Interviewer: The target is a DRBM domain-containing protein from Trifolieae: MYKAQLQELCQRQMWNLPKYSTQQNGGLPHNPSFKASVVVNGVTFITSDAFKTTKEAQNQAALVAFTNLSSSPPSGTLSLHVFALFP

The starting antibody Fv, numbered sequentially along each chain, is: VH: QVQLQESGPGLVKPSQTLSLTCTVSGDSRSVPQWNWIRQPPGKGLEYIGYIFRSGNANYNPSLKSRVTISRDTSKNQFSLKLSSVTAADTAVYYCASNELMYWGQGTLVTVSS VL: DVVMTQTPLSLPVTLGQPASISCKSSQSLVAGGGIILLNWFQQRPGQSPKRLISLVSNRDSGVPDRFSGSGSGTDFTLKISRVEAEDVGVYYCWQLLYARQTFGQGTKLEIK

Co-folded model of the target and the binder:
């Protein structure tokens, strides 16, 4: 999952482990909605979309961070800078 | 500890392209994000834009048509190009990293005939 | 556009007295996960800016504890509990949520 890939990147770069924040963004009591952020080496990455679980939200924040901090974009991927900082 | 240093010409003629380089040194660990900021003499700070290590960049919309930020990972360097300059582009230019935690010393660029 | 408004623009303070600087955002700076994306900077005369506080209230390493930050999604405050001579300079708030990352106009702090 992307959280593990981000952790491995931080270890290779000798950075502190990623720090996640998650908050319920709305939804009904039985159908909640979550957004997340992650801080990596003093840089903040956020999710623009909401997700059904905290785990999904954090994994997506990790994807945003990993993609922007990686030297090589994943094969077949579009530019992700639009997804990282523009809600 | 990370050190940043701006370099480039201090004088640029109107209508030409301003070109600056930021060199990263000190702590051997890489910095994930690079920013350019400017400050006209006697005035406040203006954000120009950033680039991530991936090459993903974003710019202040007021400058977007004239600005390019690029990276050279082999030299730990990042550059700013601002085209079609006028006297309004005279400023001290700073590079910065990690959500502006680390700043360079700044370099004055004067746009004059 | 996000507009950052600082008050006051000029702040004369007696040495040893408290100082307070306000920063107001035209839009909420609350991001995903509840994080609030506002930083504070100090620029001493003739020097590069220096970050004091990240994410509303987190003092950077080496920043004296007389500096503190607080605020909500649109209204933010930087406080100096006892102003010292070295605190002279211009203070800026900066939001980093949107692509138009925007500084406030600056507050010039002077000793009277």
């Amino acid at each position: 999952m992307y959280k593990a890939q981000l952790q491995e990147l931080c270890q290779r770069q000798m950075w502190n482990l990623p720090k996640y924040s998650t908050q319920q963004n709305g939804g009904l009591p039985h159908n909640p909605s979550f957004k997340a952020s992650v801080v990596v080496n003093g840089v903040t990455f956020i999710t623009s979309d909401a997700f059904k679980t905290t785990k999904e939200a954090q994994n997506q924040a990790a994807l945003v961070a990993f993609t922007n901090l990686s030297s090589s974009p994943p094969s077949g991927t579009l530019s992700l800078h639009v997804f990282a900082l523009f809600p | 500890q990370v050190q940043l240093q701006e370099s480039g010409p201090g004088l640029v003629k109107p209508s030409q392209t301003l070109s600056l380089t930021c060199t990263v040194s000190g702590d051997s660990r890489s910095v994930p994000q690079w920013n350019w900021i400017r400050q006209p003499p006697g005035k406040g700070l203006e954000y120009i834009g950033y680039i991530f290590r991936s090459g993903n960049a974003n710019y202040n919309p007021s400058l977007k048509s004239r600005v390019t930020i690029s990276r050279d990972t082999s030299k730990n360097q990042f550059s700013l190009k601002l085209s079609s300059v006028t006297a309004a582009d005279t400023a001290v230019y700073y590079c910065a990293s990690n959500e502006l935690m680390y700043w360079g010393q700044g370099t004055l660029v004067t746009v004059s005939s | 556009d996000v507009v950052m408004t600082q008050t006051p623009l000029s702040l004369p303070v007696t040495l040893g007295q408290p100082a307070s600087i306000s920063c107001k955002s035209s839009q909420s700076l609350v991001a995903g996960g509840g994080i609030i994306l506002l930083n504070w900077f100090q620029q001493r005369p003739g020097q590069s800016p220096k970050r004091l506080i990240s994410l509303v209230s987190n003092r950077d390493s080496g920043v004296p504890d007389r500096f503190s930050g607080s605020g909500s999604g649109t209204d933010f405050t930087l406080k100096i509990s006892r102003v010292e001579a070295e605190d002279v300079g211009v203070y800026y708030c900066w939001q980093l949520l949107y692509a138009r990352q925007t500084f406030g106009q600056g507050t010039k702090l002077e000793i009277k």

Designer: All structures and binding outcomes here are computed predictions, with no experiment behind them.

Interviewer: Do heavy R29K, S30R and S54G with light A99G favour or disfavour binding?

Designer: They favour predicted binding, and this mutant becomes the reference, the design to build on. The pose shifts, adding backbone hydrogen bonds from heavy Arg30 to target Trp15 and from light Gly32 to target Ser37. Heavy Gly54 keeps only its backbone bond with target Asn68, and light Gly99 largely lets go of target Phe86. No single change can take the credit.

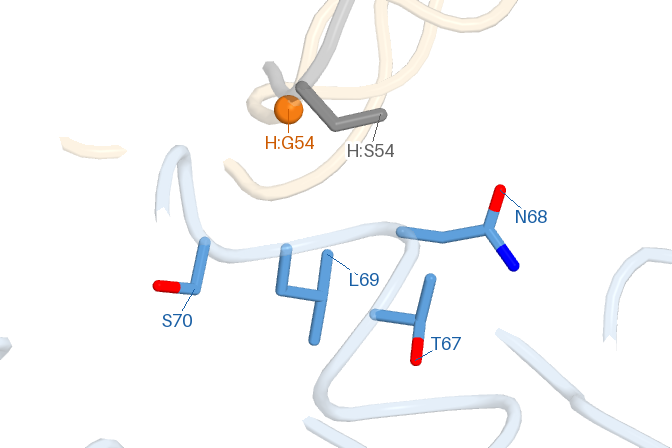
Heavy S54G beside target Asn68 and Leu69, with the old side chain gray, the new orange and the target blue. Here and below, any dashes link polar atoms that lie close in one sampled model; the text follows the consensus of the predictions, so the two can differ.

Interviewer: Does binding survive heavy P32V and G54S with light G32A intact?

Designer: Yes, and it is predicted to improve, so all three enter the reference. Heavy Val32 keeps proline's contacts with target Trp15 and Val43 and trades Asn41 for Leu69. Restored heavy Ser54 regains its packing and second hydrogen bond at target Asn68, while light Ala32 adds packing against target Lys35 and Ile46. Better coverage of nonpolar surface may explain the joint gain.

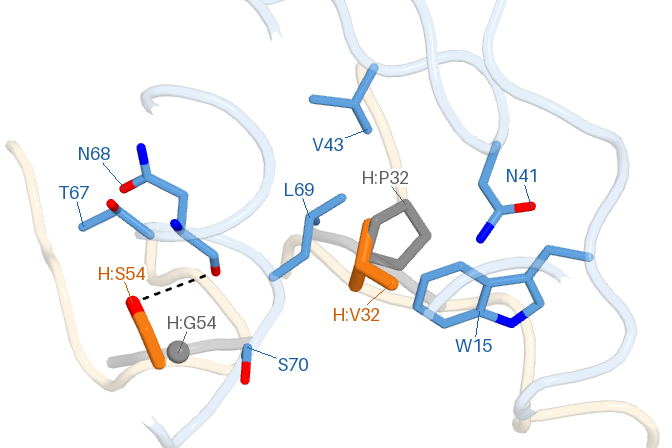
Heavy P32V and G54S with target Trp15, Val43, Asn68 and Leu69.

Interviewer: With heavy F52W and light A31F and I35Q, is the mutant stronger or weaker?

Designer: Much weaker in prediction, with no reliable pose. In the reference, heavy Phe52 rests against target Val43, Phe45 and Asn68, light Ala31 against target Ile46, and light Ile35 against target Thr44. Bigger side chains could crowd the first two sites, but the effects cannot be separated.

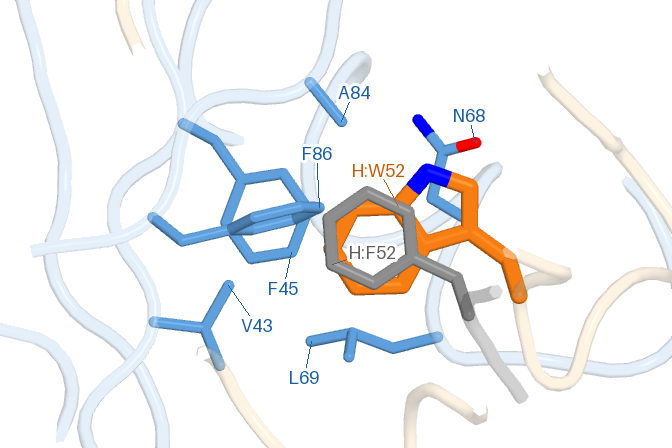
Heavy F52W among target Val43, Phe45 and Asn68.

Interviewer: Does heavy F52Q alone favour or disfavour binding?

Designer: It strongly disfavours predicted binding, and no credible complex emerges. Glutamine puts a polar amide where the ring covers target Val43 and Phe45, which suggests this patch needs a hydrophobic partner.

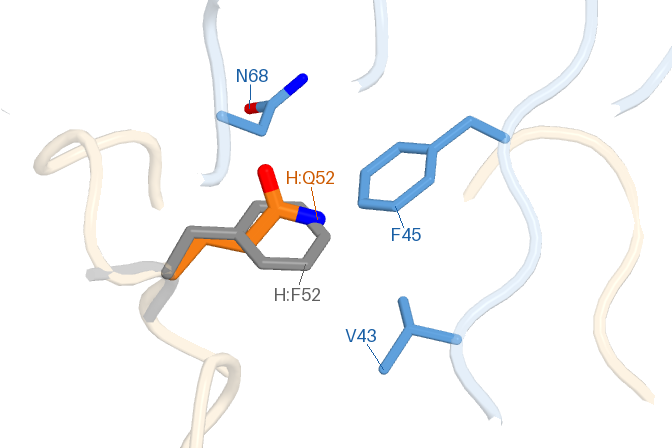
Heavy F52Q, overlaid on the reference pose, with target Val43, Phe45 and Asn68.

Interviewer: Does binding hold up under heavy S54E?

Designer: No, modelled binding weakens sharply and the placement becomes uncertain. Heavy Ser54 sits against target Asn68 and makes two hydrogen bonds with its backbone. Glycine and serine both fit here, so glutamate is probably too long, or its charge unwelcome so near the backbone.

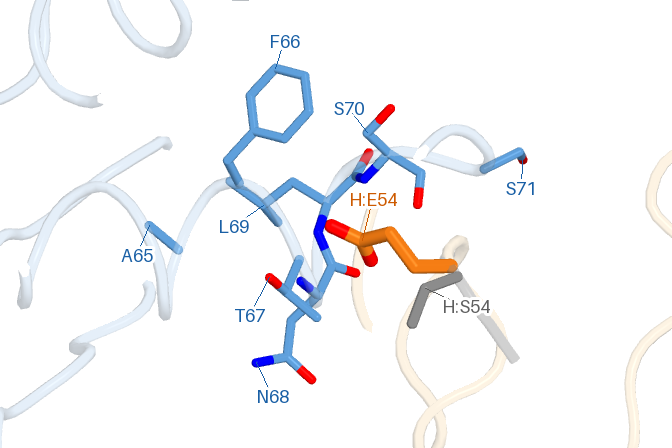
Heavy S54E, overlaid on the reference pose, near target Thr67, Asn68 and Leu69.

Interviewer: Is the mutant with heavy E99N and light A32G and G99I stronger or weaker?

Designer: Weaker, by prediction. Heavy Asn99 loses glutamate's packing on target Val43 and its hydrogen bonds to the backbone and side chain of Thr44. Light Gly32 gives up packing on target Lys35 and Ile46 and the bond to Ser37. Either loss could matter, whereas light position 99 makes no lasting contact before or after.

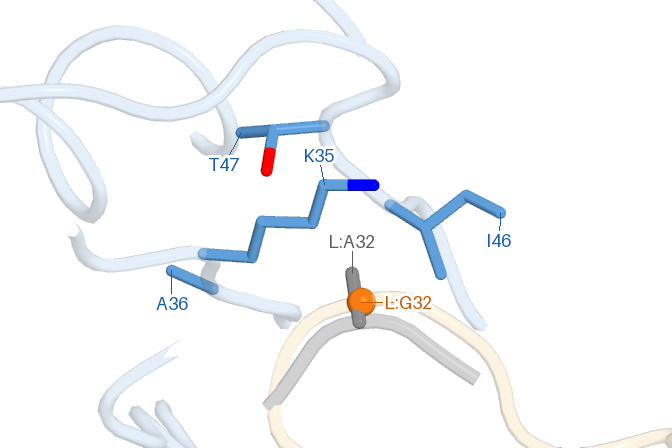
Light A32G beside target Lys35, Ala36 and Ile46.

Interviewer: Do heavy V32I and E99D with light A31P and G33D favour binding?

Designer: They strongly disfavour it in the model, and the antibody sits differently. Heavy Asp99 still bonds to target Thr44, but heavy Ile32 leaves target Trp15 for Phe45. Light Pro31 meets target Ser21 instead of Ile46, and light Asp33 bonds to target Thr22 and Gln58. Adding proline and removing glycine may reshape that light-chain loop.

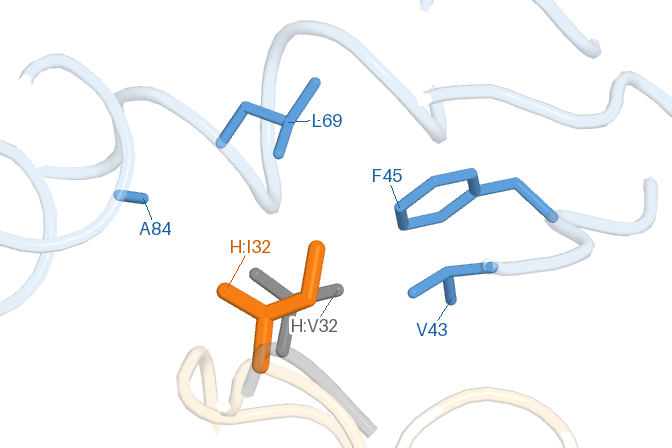
Heavy V32I, with the reference overlaid on the new pose, near target Val43, Phe45 and Leu69.

Interviewer: Does binding survive heavy R53V intact?

Designer: Yes, predicted binding is about the same, and the reference keeps arginine. Valine loses the hydrogen bond to target Gln13 and the packing on Trp15 but still meets Leu69. Arginine's extra reach therefore seems dispensable.

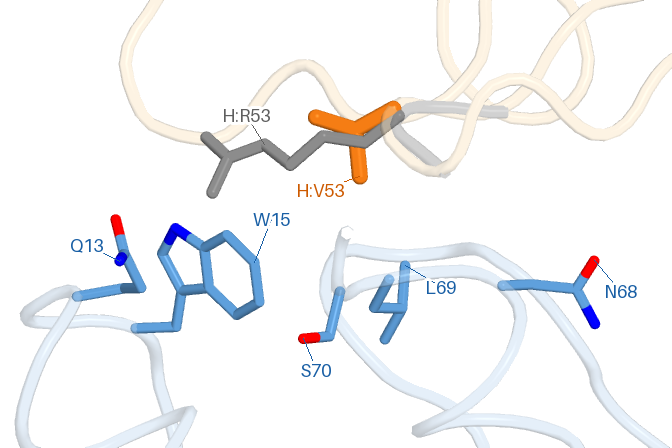
Heavy R53V with target Gln13, Trp15 and Leu69.

Interviewer: Do heavy Q33Y, F52T, S54Q and N98M make a stronger or weaker binder?

Designer: A far weaker one is predicted, with no dependable pose. The changes remove the ring covering target Phe45, enlarge the serine beside Asn68 and replace the asparagine bonded to the backbone of Asn41. Heavy Gln33 only grazes the target beforehand, but any of the four could contribute.

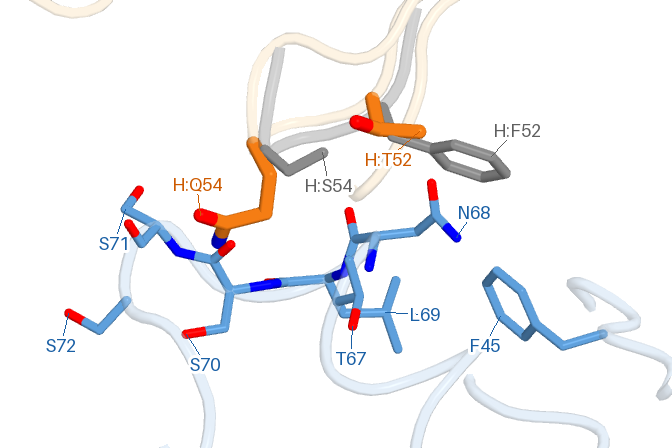
Heavy S54Q and F52T, overlaid on the reference pose, near target Phe45 and Asn68.

Interviewer: Does heavy E99Y help or hurt binding?

Designer: It hurts predicted binding badly, leaving the pose unresolved. Glutamate bonds to both the backbone and side chain of target Thr44, and a bulky tyrosine ring probably cannot reproduce that arrangement.

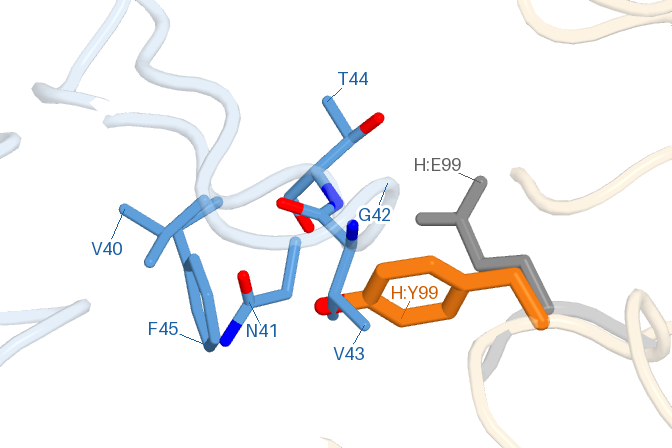
Heavy E99Y, overlaid on the reference pose, beside target Val43 and Thr44.

Interviewer: Does binding withstand heavy R30D and N98L with light A32I?

Designer: No, it is expected to weaken greatly, and no trustworthy pose remains. Heavy Arg30 and Asn98 both bond to target Asn41 in the reference, and leucine's side chain cannot hydrogen-bond. Light Ile32 might also overfill alanine's place by target Lys35 and Ile46.

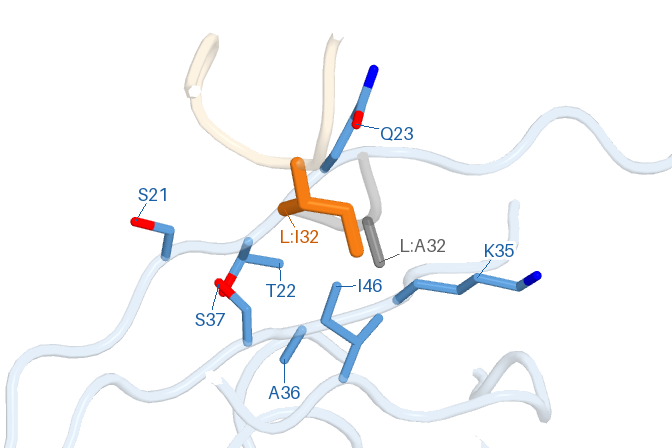
Light A32I among target Lys35, Ser37 and Ile46.

Interviewer: Which describes the heavy F52M mutant, stronger or weaker?

Designer: Stronger in prediction, and it becomes the reference. Methionine keeps the packing on target Phe45 and Asn68 but leaves Val43, which heavy Gln33 now contacts. Heavy Arg53 gains a bond to the backbone of target Leu69. A flexible hydrophobic chain may let its neighbours settle while supplying the nonpolar cover that glutamine lacks.

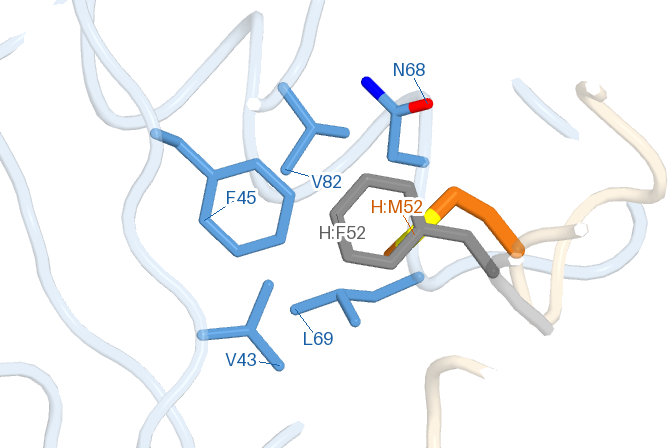
Heavy F52M with target Val43, Phe45, Asn68 and Leu69.

Interviewer: Do heavy E99N and light A32G and L96D favour or disfavour binding?

Designer: They strongly disfavour computed binding, with no convincing pose. The first two again alter the residues holding target Thr44 and Ile46. Light Leu96 has no stable target contact, so contacts cannot explain any added harm from aspartate.

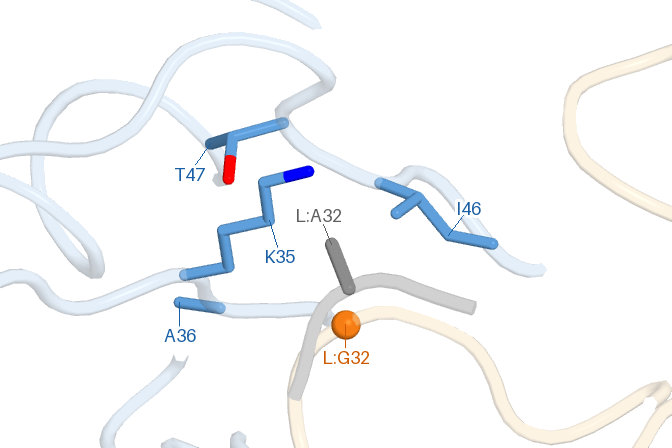
Light A32G near target Lys35, Ile46 and Thr47.

Interviewer: Does binding survive light L37F intact?

Designer: No, the prediction is that it weakens. Phenylalanine keeps leucine's contact with target Thr44 and adds Ile46 and Pro87, and light Gly33 gains a bond to target Ser21. However, light Ala32 loses its bond to target Ser37, and heavy Gln33 comes off target Val43. The ring may nudge its surroundings out of place.

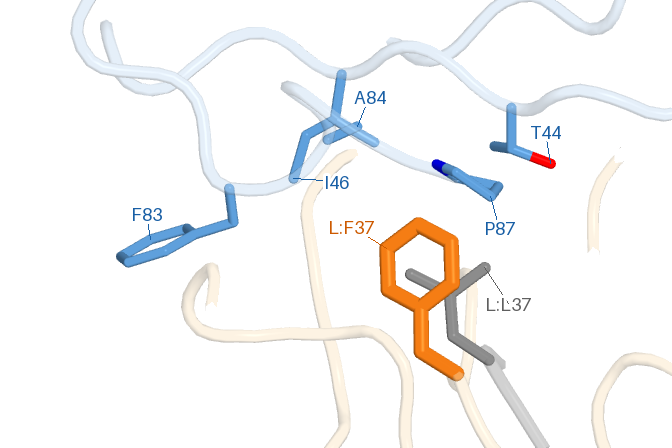
Light L37F with target Thr44, Ile46 and Pro87.

Interviewer: Is the mutant with heavy M52H, R53V and E99M plus light Q101Y stronger or weaker?

Designer: Far weaker as modelled, and in a different pose. Heavy His52 only brushes target Ser70, heavy Met99 lies on target Thr67 and Asn68 instead of Thr44, and neither heavy Val53 nor light Tyr101 holds a contact. Since R53V alone is tolerated in an earlier reference, the other heavy changes are likelier causes.

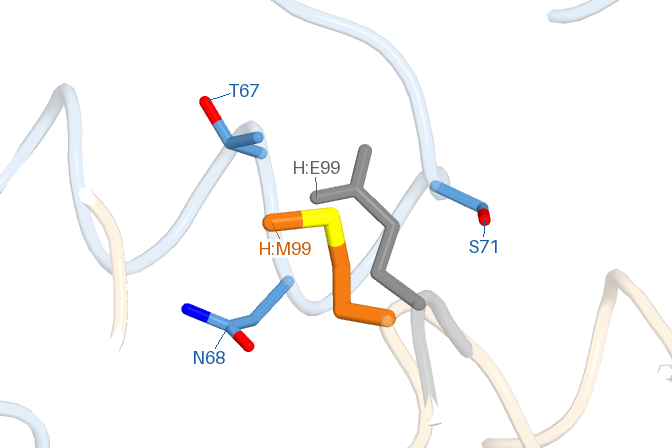
Heavy E99M, with the reference overlaid on the new pose, near target Thr67 and Asn68.

Interviewer: Do heavy V32Y, M52S and R53I with light L97Y favour binding?

Designer: They greatly disfavour predicted binding, and the antibody finds no clear placement. Tyrosine may be too large for heavy Val32's site among target Trp15, Val43 and Leu69, and serine too small and polar to cover Phe45. Neither idea is tested alone.

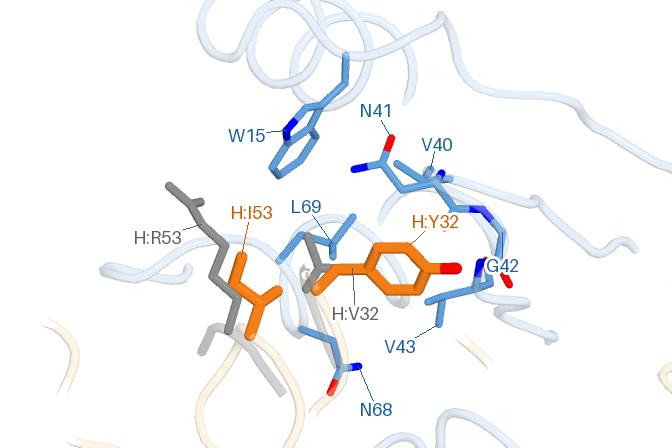
Heavy R53I and V32Y, overlaid on the reference pose, near target Trp15, Val43 and Leu69.

Interviewer: Does binding come through light G33M intact?

Designer: No, it falls steeply in the prediction. Glycine skims the target strands around Thr22 and Ala36, whereas methionine meets target Tyr2 and Phe66 in a shifted pose. Heavy Glu99 loses a bond to target Thr44, and light Ala32 its bond to target Ser37. There seems to be little room for a side chain, consistent with the altered pose of the mutant containing G33D.

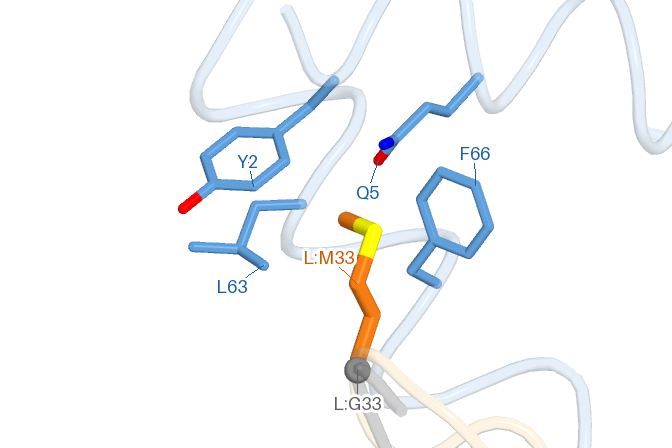
Light G33M, with the reference overlaid on the new pose, near target Tyr2 and Phe66.

Interviewer: Does heavy N98W give a stronger or weaker binder?

Designer: A much weaker one is expected, with no settled pose. Asparagine bonds to the backbone of target Asn41 and lies against Val43. Tryptophan probably cannot fit that space or make the same bond.

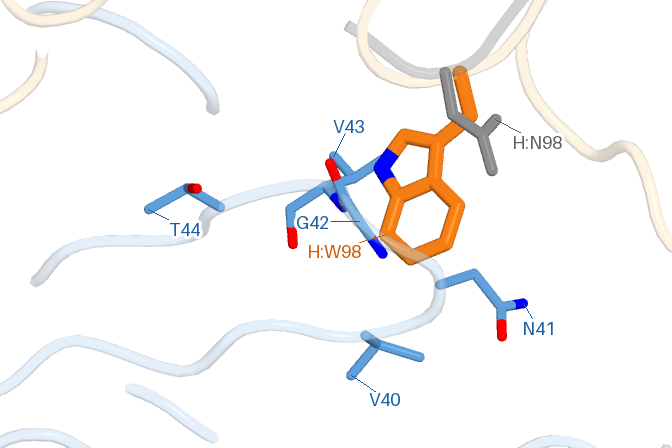
Heavy N98W, overlaid on the reference pose, beside target Asn41 and Val43.

Interviewer: Which design is best overall?

Designer: The reference carrying heavy R29K, S30R, P32V and F52M with light G32A and A99G, which is predicted to bind far better than the start. Its sequence is: VH: QVQLQESGPGLVKPSQTLSLTCTVSGDSKRVVQWNWIRQPPGKGLEYIGYIMRSGNANYNPSLKSRVTISRDTSKNQFSLKLSSVTAADTAVYYCASNELMYWGQGTLVTVSS VL: DVVMTQTPLSLPVTLGQPASISCKSSQSLVAAGGIILLNWFQQRPGQSPKRLISLVSNRDSGVPDRFSGSGSGTDFTLKISRVEAEDVGVYYCWQLLYGRQTFGQGTKLEIK

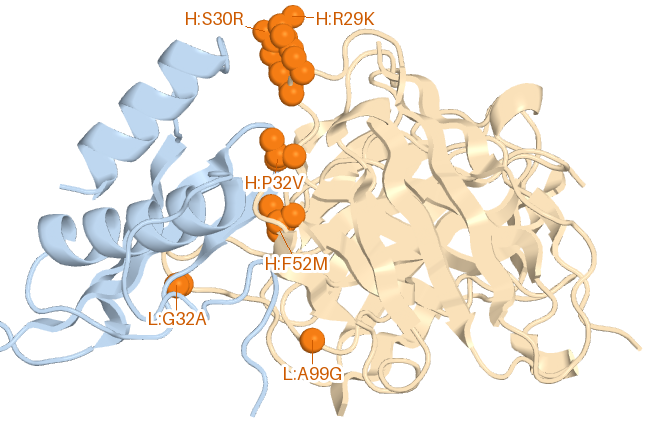
The whole final complex, with the target pale blue, the binder pale orange and side chains that differ from the start as orange spheres.

Interviewer: What does this target want from a binder?

Designer: The predictions favour moderately sized hydrophobic side chains over target Trp15, Val43, Phe45 and Leu69: methionine at heavy 52 and, on evidence from combined changes, valine at heavy 32. Around that patch they favour well-fitted hydrogen bonds, from heavy Ser54 to target Asn68, heavy Asn98 to target Asn41, and heavy Glu99 to target Thr44. Along the target's strands they prefer small residues at light 32 and 33, and leucine over phenylalanine at light 37. Heavy 53 appears more forgiving.

They argue against a polar side chain at heavy 52, a long charged one at heavy 54, large rings at heavy 98 or 99, and bulk at light 33.